# Tuning a nanobody against a barstar domain protein

The target was a barstar (barnase inhibitor) domain-containing protein from Micromonospora.

Target sequence: MVDEHAGRVPDWLIVCHDGDLDVSGAVVLAGATTRTRAGFFAALASVLALPAYLGETWDALSDVLRDRLDAGPLTVLITDAGQLLVDEPSDQHGLLLAVLGDLATSAPHPLRVVLNETAPS

Starting nanobody, numbered sequentially along the chain: EVQLVESGGGLVQPGRSLTLSCAASGFPDPDALMGWYRQAPGKQRELVAAIGTGEAIYADSVKGRFTISRDNAKNSIYLQMNSLRPEDTALYYCARFDFEGDNWTTVWGQGTQVTVSS

In silico complex, binder last:
């Protein structure tokens, strides 16, 4: 079963185009800080007060986020999400989605990710 | 249009090995992430392994037993499955992820059945 149009968006991932979006309880990443992999890791570590694993692999991020999800649910809002990993090859987007998807299906508490793709004007 | 065809599934005894293959046709982006997912009866589809241009990731349940690899010259990915267990029984899907602009899509193959039975 293959569906390329509209995409089958997983339950844990919300893609929005709403400039006024407010997600109660979410940790918020500014999209401009997430253009590179290193920037994304640094921004996420800052908002979640993660240990100093900066410069780590996607597997290491998975482990740290899994530990965070043991403590409770997590919702992450990325504003201006058209900037997310835009300076990286497309496999980095894919790796991020694969990590988040594995966590969403295997961790004990829910993970929700909101990508607000309102372009800056 | 990219199409994915899996092969290599079958019935094997526990402890044995199996190699799955997935060939992409059309105009595949060599930088796009590809991977293997599986769905057992009554369960949700779950990640097995994914590989980008160099980095691979694995579900915890298969680390050390399964290896994903990619051959861009053949537009193919492979899953070497060692030390198979009954819980690895599932329909295995090849997937390709295209992220473009404010949208993303997943292309799925039709799946290949792996059955591990004692």
């Amino acid at each position: 079963m293959v569906d390329e149009h509209a995409g089958r968006v997983p339950d844990w991932l919300i893609v929005c185009h709403d400039g006024d979006l407010d997600v109660s309880g979410a940790v918020v990443l500014a999209g401009a800080t997430t253009r590179t992999r290193a920037g994304f890791f640094a921004a996420l570590a800052s908002v979640l007060a993660l240990p100093a694993y900066l410069g780590e692999t996607w597997d290491a991020l998975s482990d740290v986020l899994r530990d965070r999800l043991d403590a409770g649910p997590l919702t992450v809002l990325i504003t201006d999400a058209g900037q997310l990993l835009v300076d990286e090859p497309s496999d980095q987007h894919g790796l991020l989605l694969a990590v988040l998807g594995d966590l969403a299906t295997s961790a004990p508490h829910p993970l929700r990710v909101v990508l607000n793709e309102t372009a800056p004007s | 249009e990219v199409q994915l065809v899996e092969s290599g599934g079958g019935l094997v005894q526990p402890g044995r090995s199996l190699t799955l293959s997935c060939a992409a046709s059309g105009f595949p982006d060599p930088d796009a992430l590809m991977g293997w997912y599986r769905q057992a009866p009554g369960k949700q589809r779950e990640l097995v392994a994914a590989i980008g241009t160099g980095e691979a990731i694995y579900a915890d349940s298969v680390k050390g037993r399964f290896t994903i690899s990619r051959d861009n010259a053949k537009n193919s990915i492979y899953l070497q499955m060692n030390s198979l267990r009954p819980e690895d029984t599932a329909l295995y899907y090849c997937a390709r992820f295209d992220f473009e602009g404010d949208n993303w899509t997943t292309v799925w193959g039709q799946g290949t059945q792996v059955t591990v039975s004692s």

All structures and binding effects described here were predicted by computation, and none were measured.

## The loops around positions 55 and 99

The first mutant combined E55R and I57T in the nanobody's CDR2 loop. The starting design could not be placed reliably on the target, so none of its residues had known partners. The pair ranked worse, and its binding geometry was also uncertain. A charge reversal and a loss of hydrophobic surface came together here, so neither could be blamed alone.

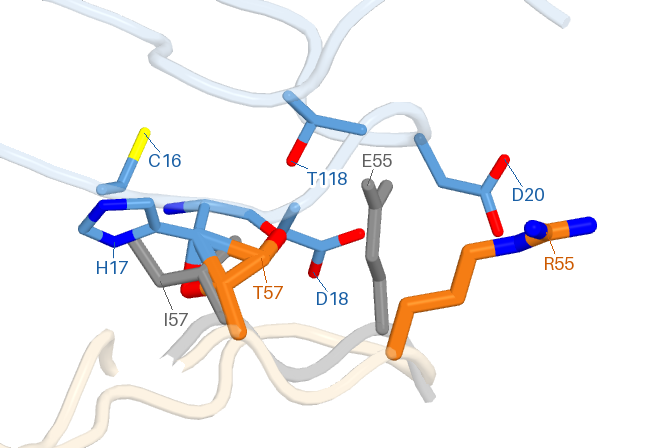
E55R and I57T near target H17, D18 and D20, with the old binder laid onto the new pose, old side chains in gray, new ones in orange and target residues in blue. Only one of the repeated predictions is pictured each time, with dashes for its possible hydrogen bonds; the text follows the consensus of the predictions, so the two can differ.

F99S, again made from the start, exchanged an aromatic ring in CDR3 for a small hydroxyl side chain. Predicted affinity decreased. No dependable pose emerged, though serine plausibly offered too little nonpolar surface to bury.

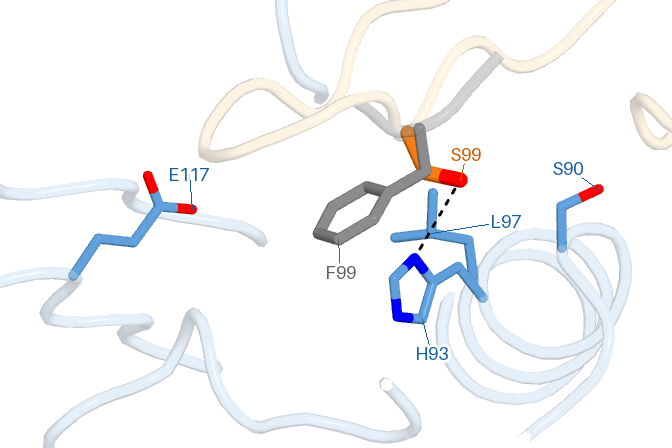
F99S with target S90, H93, L97 and E117.

The next mutant neutralized a CDR2 charge with E55Q and added two rings to CDR3 with G101Y and D102F. The calculation disfavored it. The complex remained poorly defined, and the three effects could not be separated.

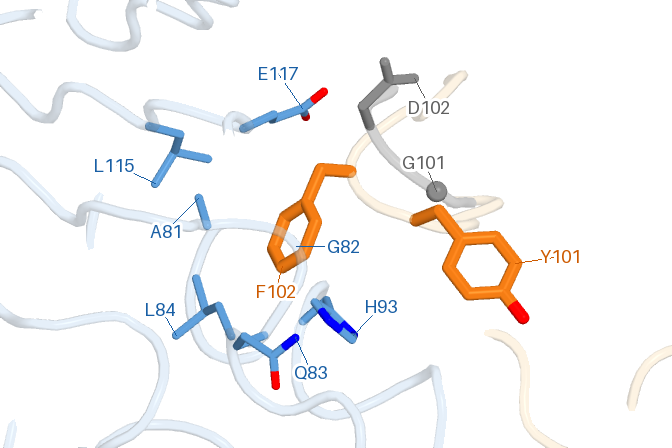
D102F and G101Y with target residues including A81, L84, L115 and E117.

I57T was then tried alone, keeping a branched side chain in CDR2 but making it shorter and more polar. Its predicted effect was negative. This suggested that the hydrophobic bulk of isoleucine was useful, although there were no reliable contacts to confirm it.

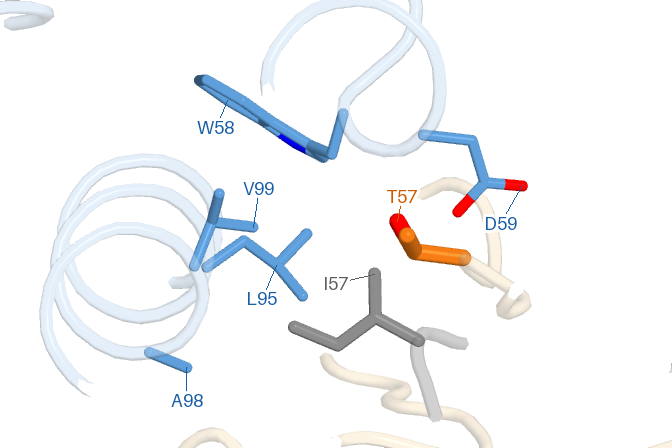
I57T with target W58, D59, L95, A98 and V99.

G52L put a sizable side chain at a CDR2 position that had none. It ranked below the start and gave no settled pose. Glycine fits tight spaces and allows unusual backbone angles, and either property may have mattered.

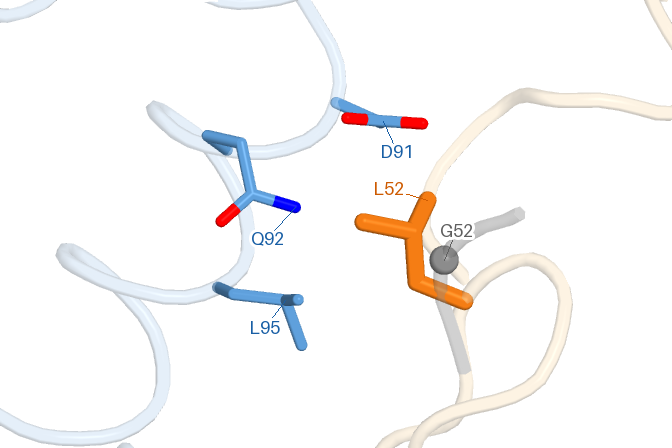
G52L with target D91, Q92 and L95.

Another mutant added a ring to CDR1 with D31Y while removing two aromatic side chains from CDR3 with F99L and W104M. Predicted affinity fell. Leucine and methionine are hydrophobic but lack broad, flat faces, a possible cost that the uncertain structure could not confirm.

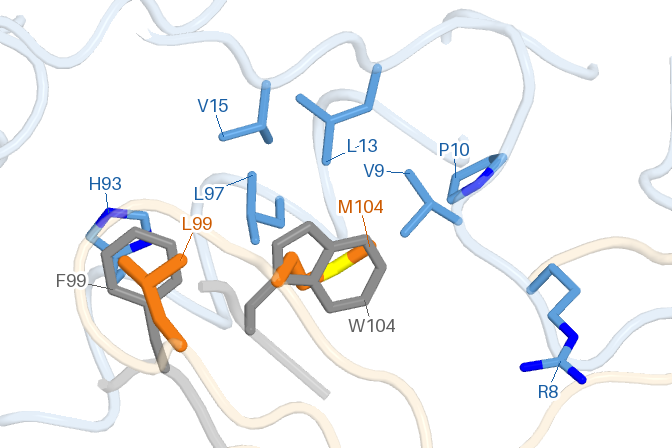
W104M and F99L with target residues including L13, V15, H93 and L97.

E55N in CDR2 and T105K in CDR3 together moved the nanobody's charge in the positive direction. This combination was disfavored by the calculation, with no trustworthy contacts to explain why.

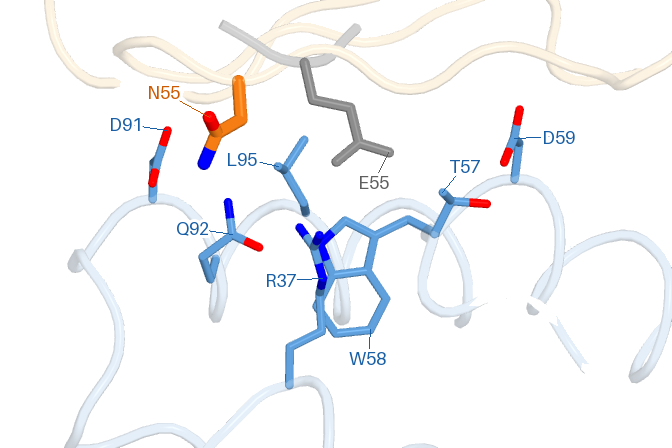
E55N with target residues including R37, T57, W58 and D59.

## The middle of CDR3

W104Y kept an aromatic residue in CDR3 but made it smaller and gave it a hydroxyl group. The mutant ranked worse, leaving the start as the best design so far. Its placement was unresolved, but the result hinted that an aromatic ring alone could not stand in for tryptophan.

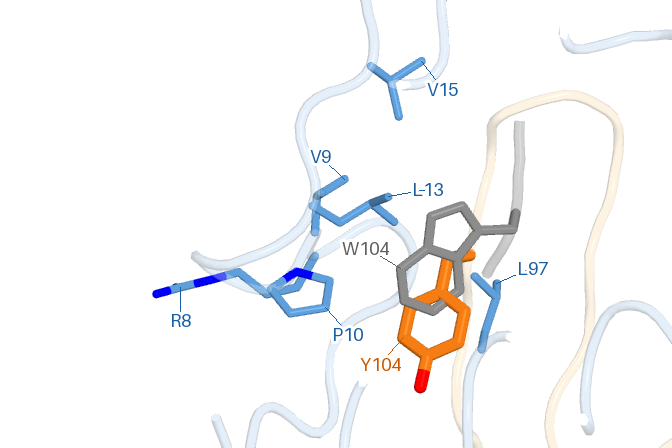
W104Y with target residues including P10, L13, V15 and L97.

Two positions away, D102L replaced a charged aspartate with a nonpolar side chain of similar shape. Predicted affinity increased, and this became the best design so far. The nanobody now took up a well-defined position, with its L102 resting against target A81, L115 and E117.

Leucine probably suited the nonpolar alanine and leucine there, whereas aspartate would have been costly to bury and possibly repelled by target E117. The earlier mutant containing D102F had also been hydrophobic here, so either the ring fit poorly or its companion replacements outweighed any benefit.

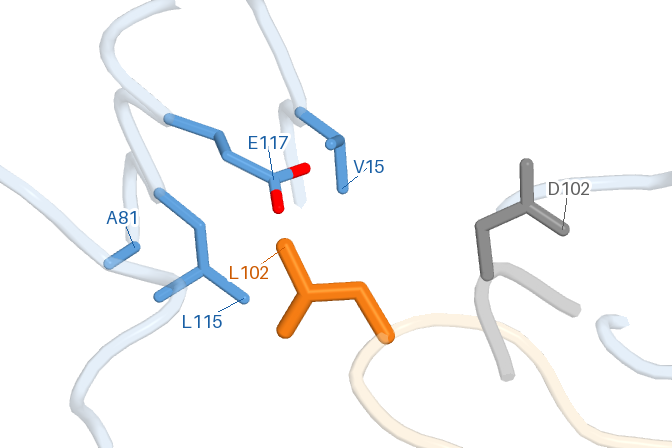
D102L with target V15, A81, L115 and E117, the old binder laid onto the new pose.

## CDR1, CDR2 and their neighbors in CDR3

With L102 carried forward, G54T changed a CDR2 glycine that had no consistent contact with the target. The calculation favored it, and it was kept. Threonine found no lasting partner either, so contacts did not explain the gain. It may have restricted the loop's flexibility.

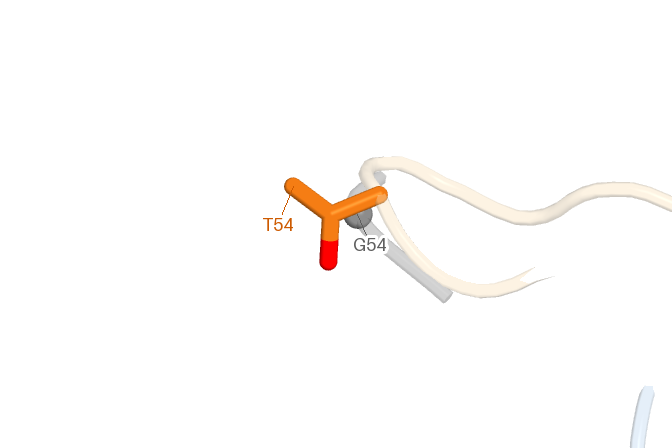
G54T, with no target residue close enough to be drawn.

The following mutant joined L33K in CDR1 to F99S and T106I in CDR3. Nanobody L33 had lain against target G94 and L95, F99 against target H93 and L97, and T106 had only grazed target D3. The predicted effect was strongly negative, and the defined pose was lost. A charge beside a nonpolar stretch of helix and the removal of a ring from that same helix were both plausible causes. Only F99S had already been disfavored on its own.

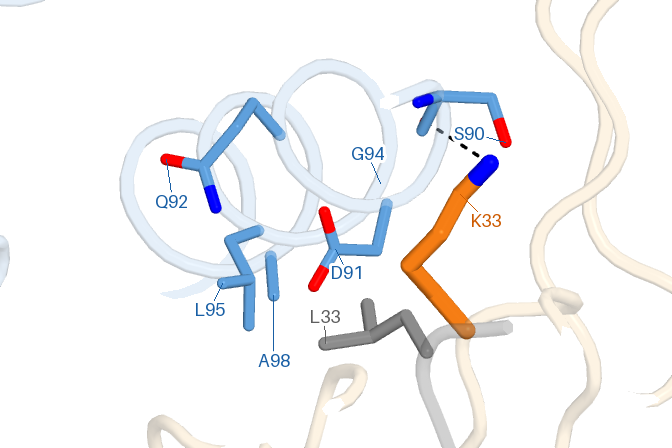
L33K with target residues including D91, G94, L95 and A98.

D31N, E55M and L102S altered all three loops at once. Nanobody D31 had merely brushed target D91, while L102 had sat against target A81 and E117. Nanobody E55 had formed a salt bridge with target R37, packed against target T57 and W58, and hydrogen-bonded to the backbone of that tryptophan.

This mutant ranked far worse and could no longer be positioned with confidence. Methionine cannot form a salt bridge, and serine offers little of leucine's packing surface, so two anchors may have been lost together.

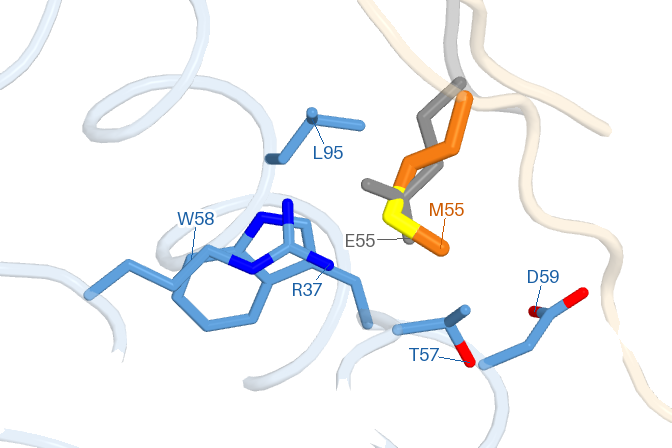
E55M with target R37, T57, W58, D59 and L95, the mutant laid onto the earlier design's pose.

Next came L33A in CDR1, A56T in CDR2 and N103I in CDR3. Beforehand, nanobody L33 had touched target G94 and L95, A56 had made glancing contact with target D59, and N103 had no regular partner. Predicted affinity rose, and all three replacements joined T54 and L102 in the best design so far.

The smaller A33 still met target G94 and L95 and also reached D91, while contacts at nanobody positions 56 and 103 were unchanged. Elsewhere, nanobody D29 gained a hydrogen bond to target S90, L47 met target A98, and F97 met target L97, although I57 lost touch with target L95. Alanine may have let the helix settle closer, but no mutant isolated its contribution.

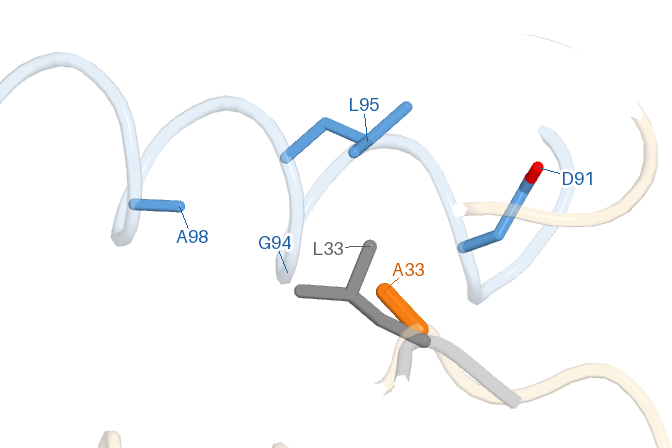
L33A with target D91, G94, L95 and A98.

## CDR2 and the end of CDR3

G52Y was paired with T106S. Nanobody G52 had lightly touched target D91 and L95, and T106 by now shared a backbone-to-backbone hydrogen bond with target G7. The calculation strongly disfavored the pair, and no reliable pose remained. Serine could in principle keep a backbone bond, so crowding by tyrosine seemed the likelier cause. That reading agreed with G52L, though a cost from T106S could not be excluded.

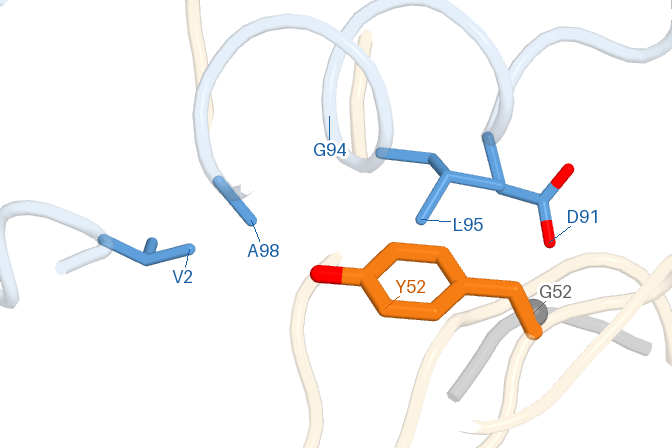
G52Y with target V2, D91, G94, L95 and A98.

E55I changed only the CDR2 glutamate, which still bridged to target R37, lay against target T57 and W58, and bonded to the latter's backbone. Predicted affinity decreased sharply. Isoleucine kept none of those contacts and leaned on target L95 instead.

The wider interface shifted too. Nanobody framework residues Y37, R45 and L47 gained hydrogen bonds to target A98, T105 and D102, respectively. Meanwhile, nanobody D29 lost its bond to target S90, and I57 left target A98 and V99. The glutamate's charged, directional interactions had probably helped hold the nanobody in register, and the new bonds apparently did not compensate.

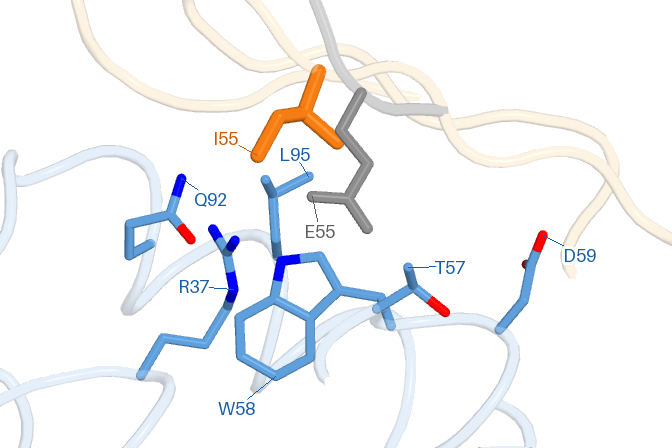
E55I with target residues including R37, T57, W58 and L95.

T56A restored the original CDR2 alanine, alongside T106I in CDR3. Nanobody T56 had only skimmed target D59, while T106 had made its backbone bond with target G7. The predicted effect was positive, and both replacements were kept.

Nanobody A56 remained at the edge of target D59, but I106 traded the backbone bond for packing against target L97. Nanobody W108 also met target H5, while L47 lost contact with target A98 and F99 with target L97. The new isoleucine-leucine contact was a plausible source of the gain, although the two replacements were not separated. T106I had also appeared with L33K and F99S, a reminder that a poorly ranked combination does not condemn each member.

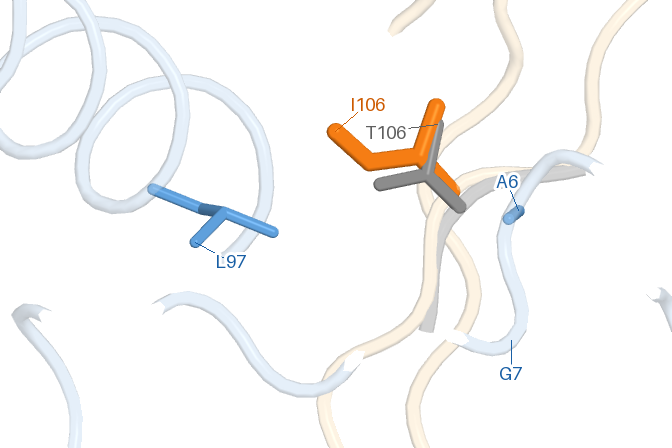
T106I with target A6, G7 and L97.

## The whole interface

That mutant was the best design overall and ranked far better than the start. It carried L33A, G54T, D102L, N103I and T106I, and its complex was predicted with confidence.

Final nanobody: EVQLVESGGGLVQPGRSLTLSCAASGFPDPDAAMGWYRQAPGKQRELVAAIGTTEAIYADSVKGRFTISRDNAKNSIYLQMNSLRPEDTALYYCARFDFEGLIWTIVWGQGTQVTVSS

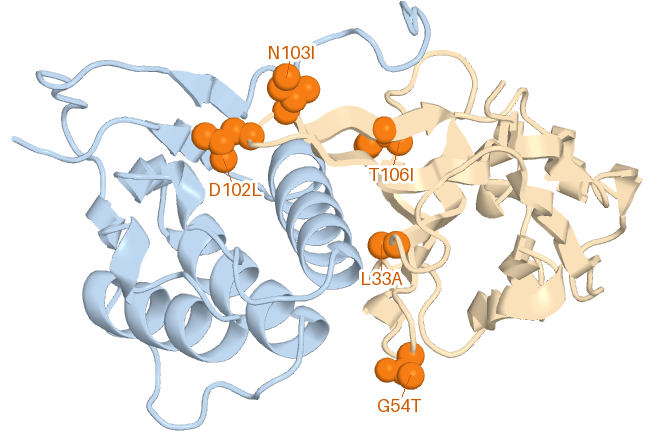
The whole final complex, with the target in pale blue, the nanobody in pale orange and side chains that differ from the start as orange spheres.

The predictions favored a hydrophobic CDR3 against this target. Nanobody L102 covered target V15, A81, L115 and E117, while W104 lay against target L84, L96, L97 and L115. Nanobody F97, F99 and I106 lined the target helix between H93 and A98, and the small A33 in CDR1 sat against its D91 and G94.

In CDR2, the favored chemistry was mixed. Glutamate at 55 paired with target R37 and the backbone of target W58, and every mutant that replaced it ranked worse. Isoleucine at 57 supplied nonpolar packing against target W58, D59, A98 and V99. Around these, nanobody D29, T53 and Y58 hydrogen-bonded to target S90, D91 and D59, respectively. Framework D60 and K63 formed salt bridges with target R66 and D63, although nanobody D60 also lay near the like charge of target D63. These surrounding positions were never varied.

The calculations argued against bulky residues at nanobody position 52, against giving up the acid at 55, and against smaller or more polar side chains at 57, 99 and 104. Lysine at 33 and serine at 102 were also suspect, though seen only in combinations. Overall, they favored a binder that kept glycine at 52 and glutamate at 55, and met the target's nonpolar surface with isoleucine at 57, leucine at 102 and large aromatic side chains at 99 and 104.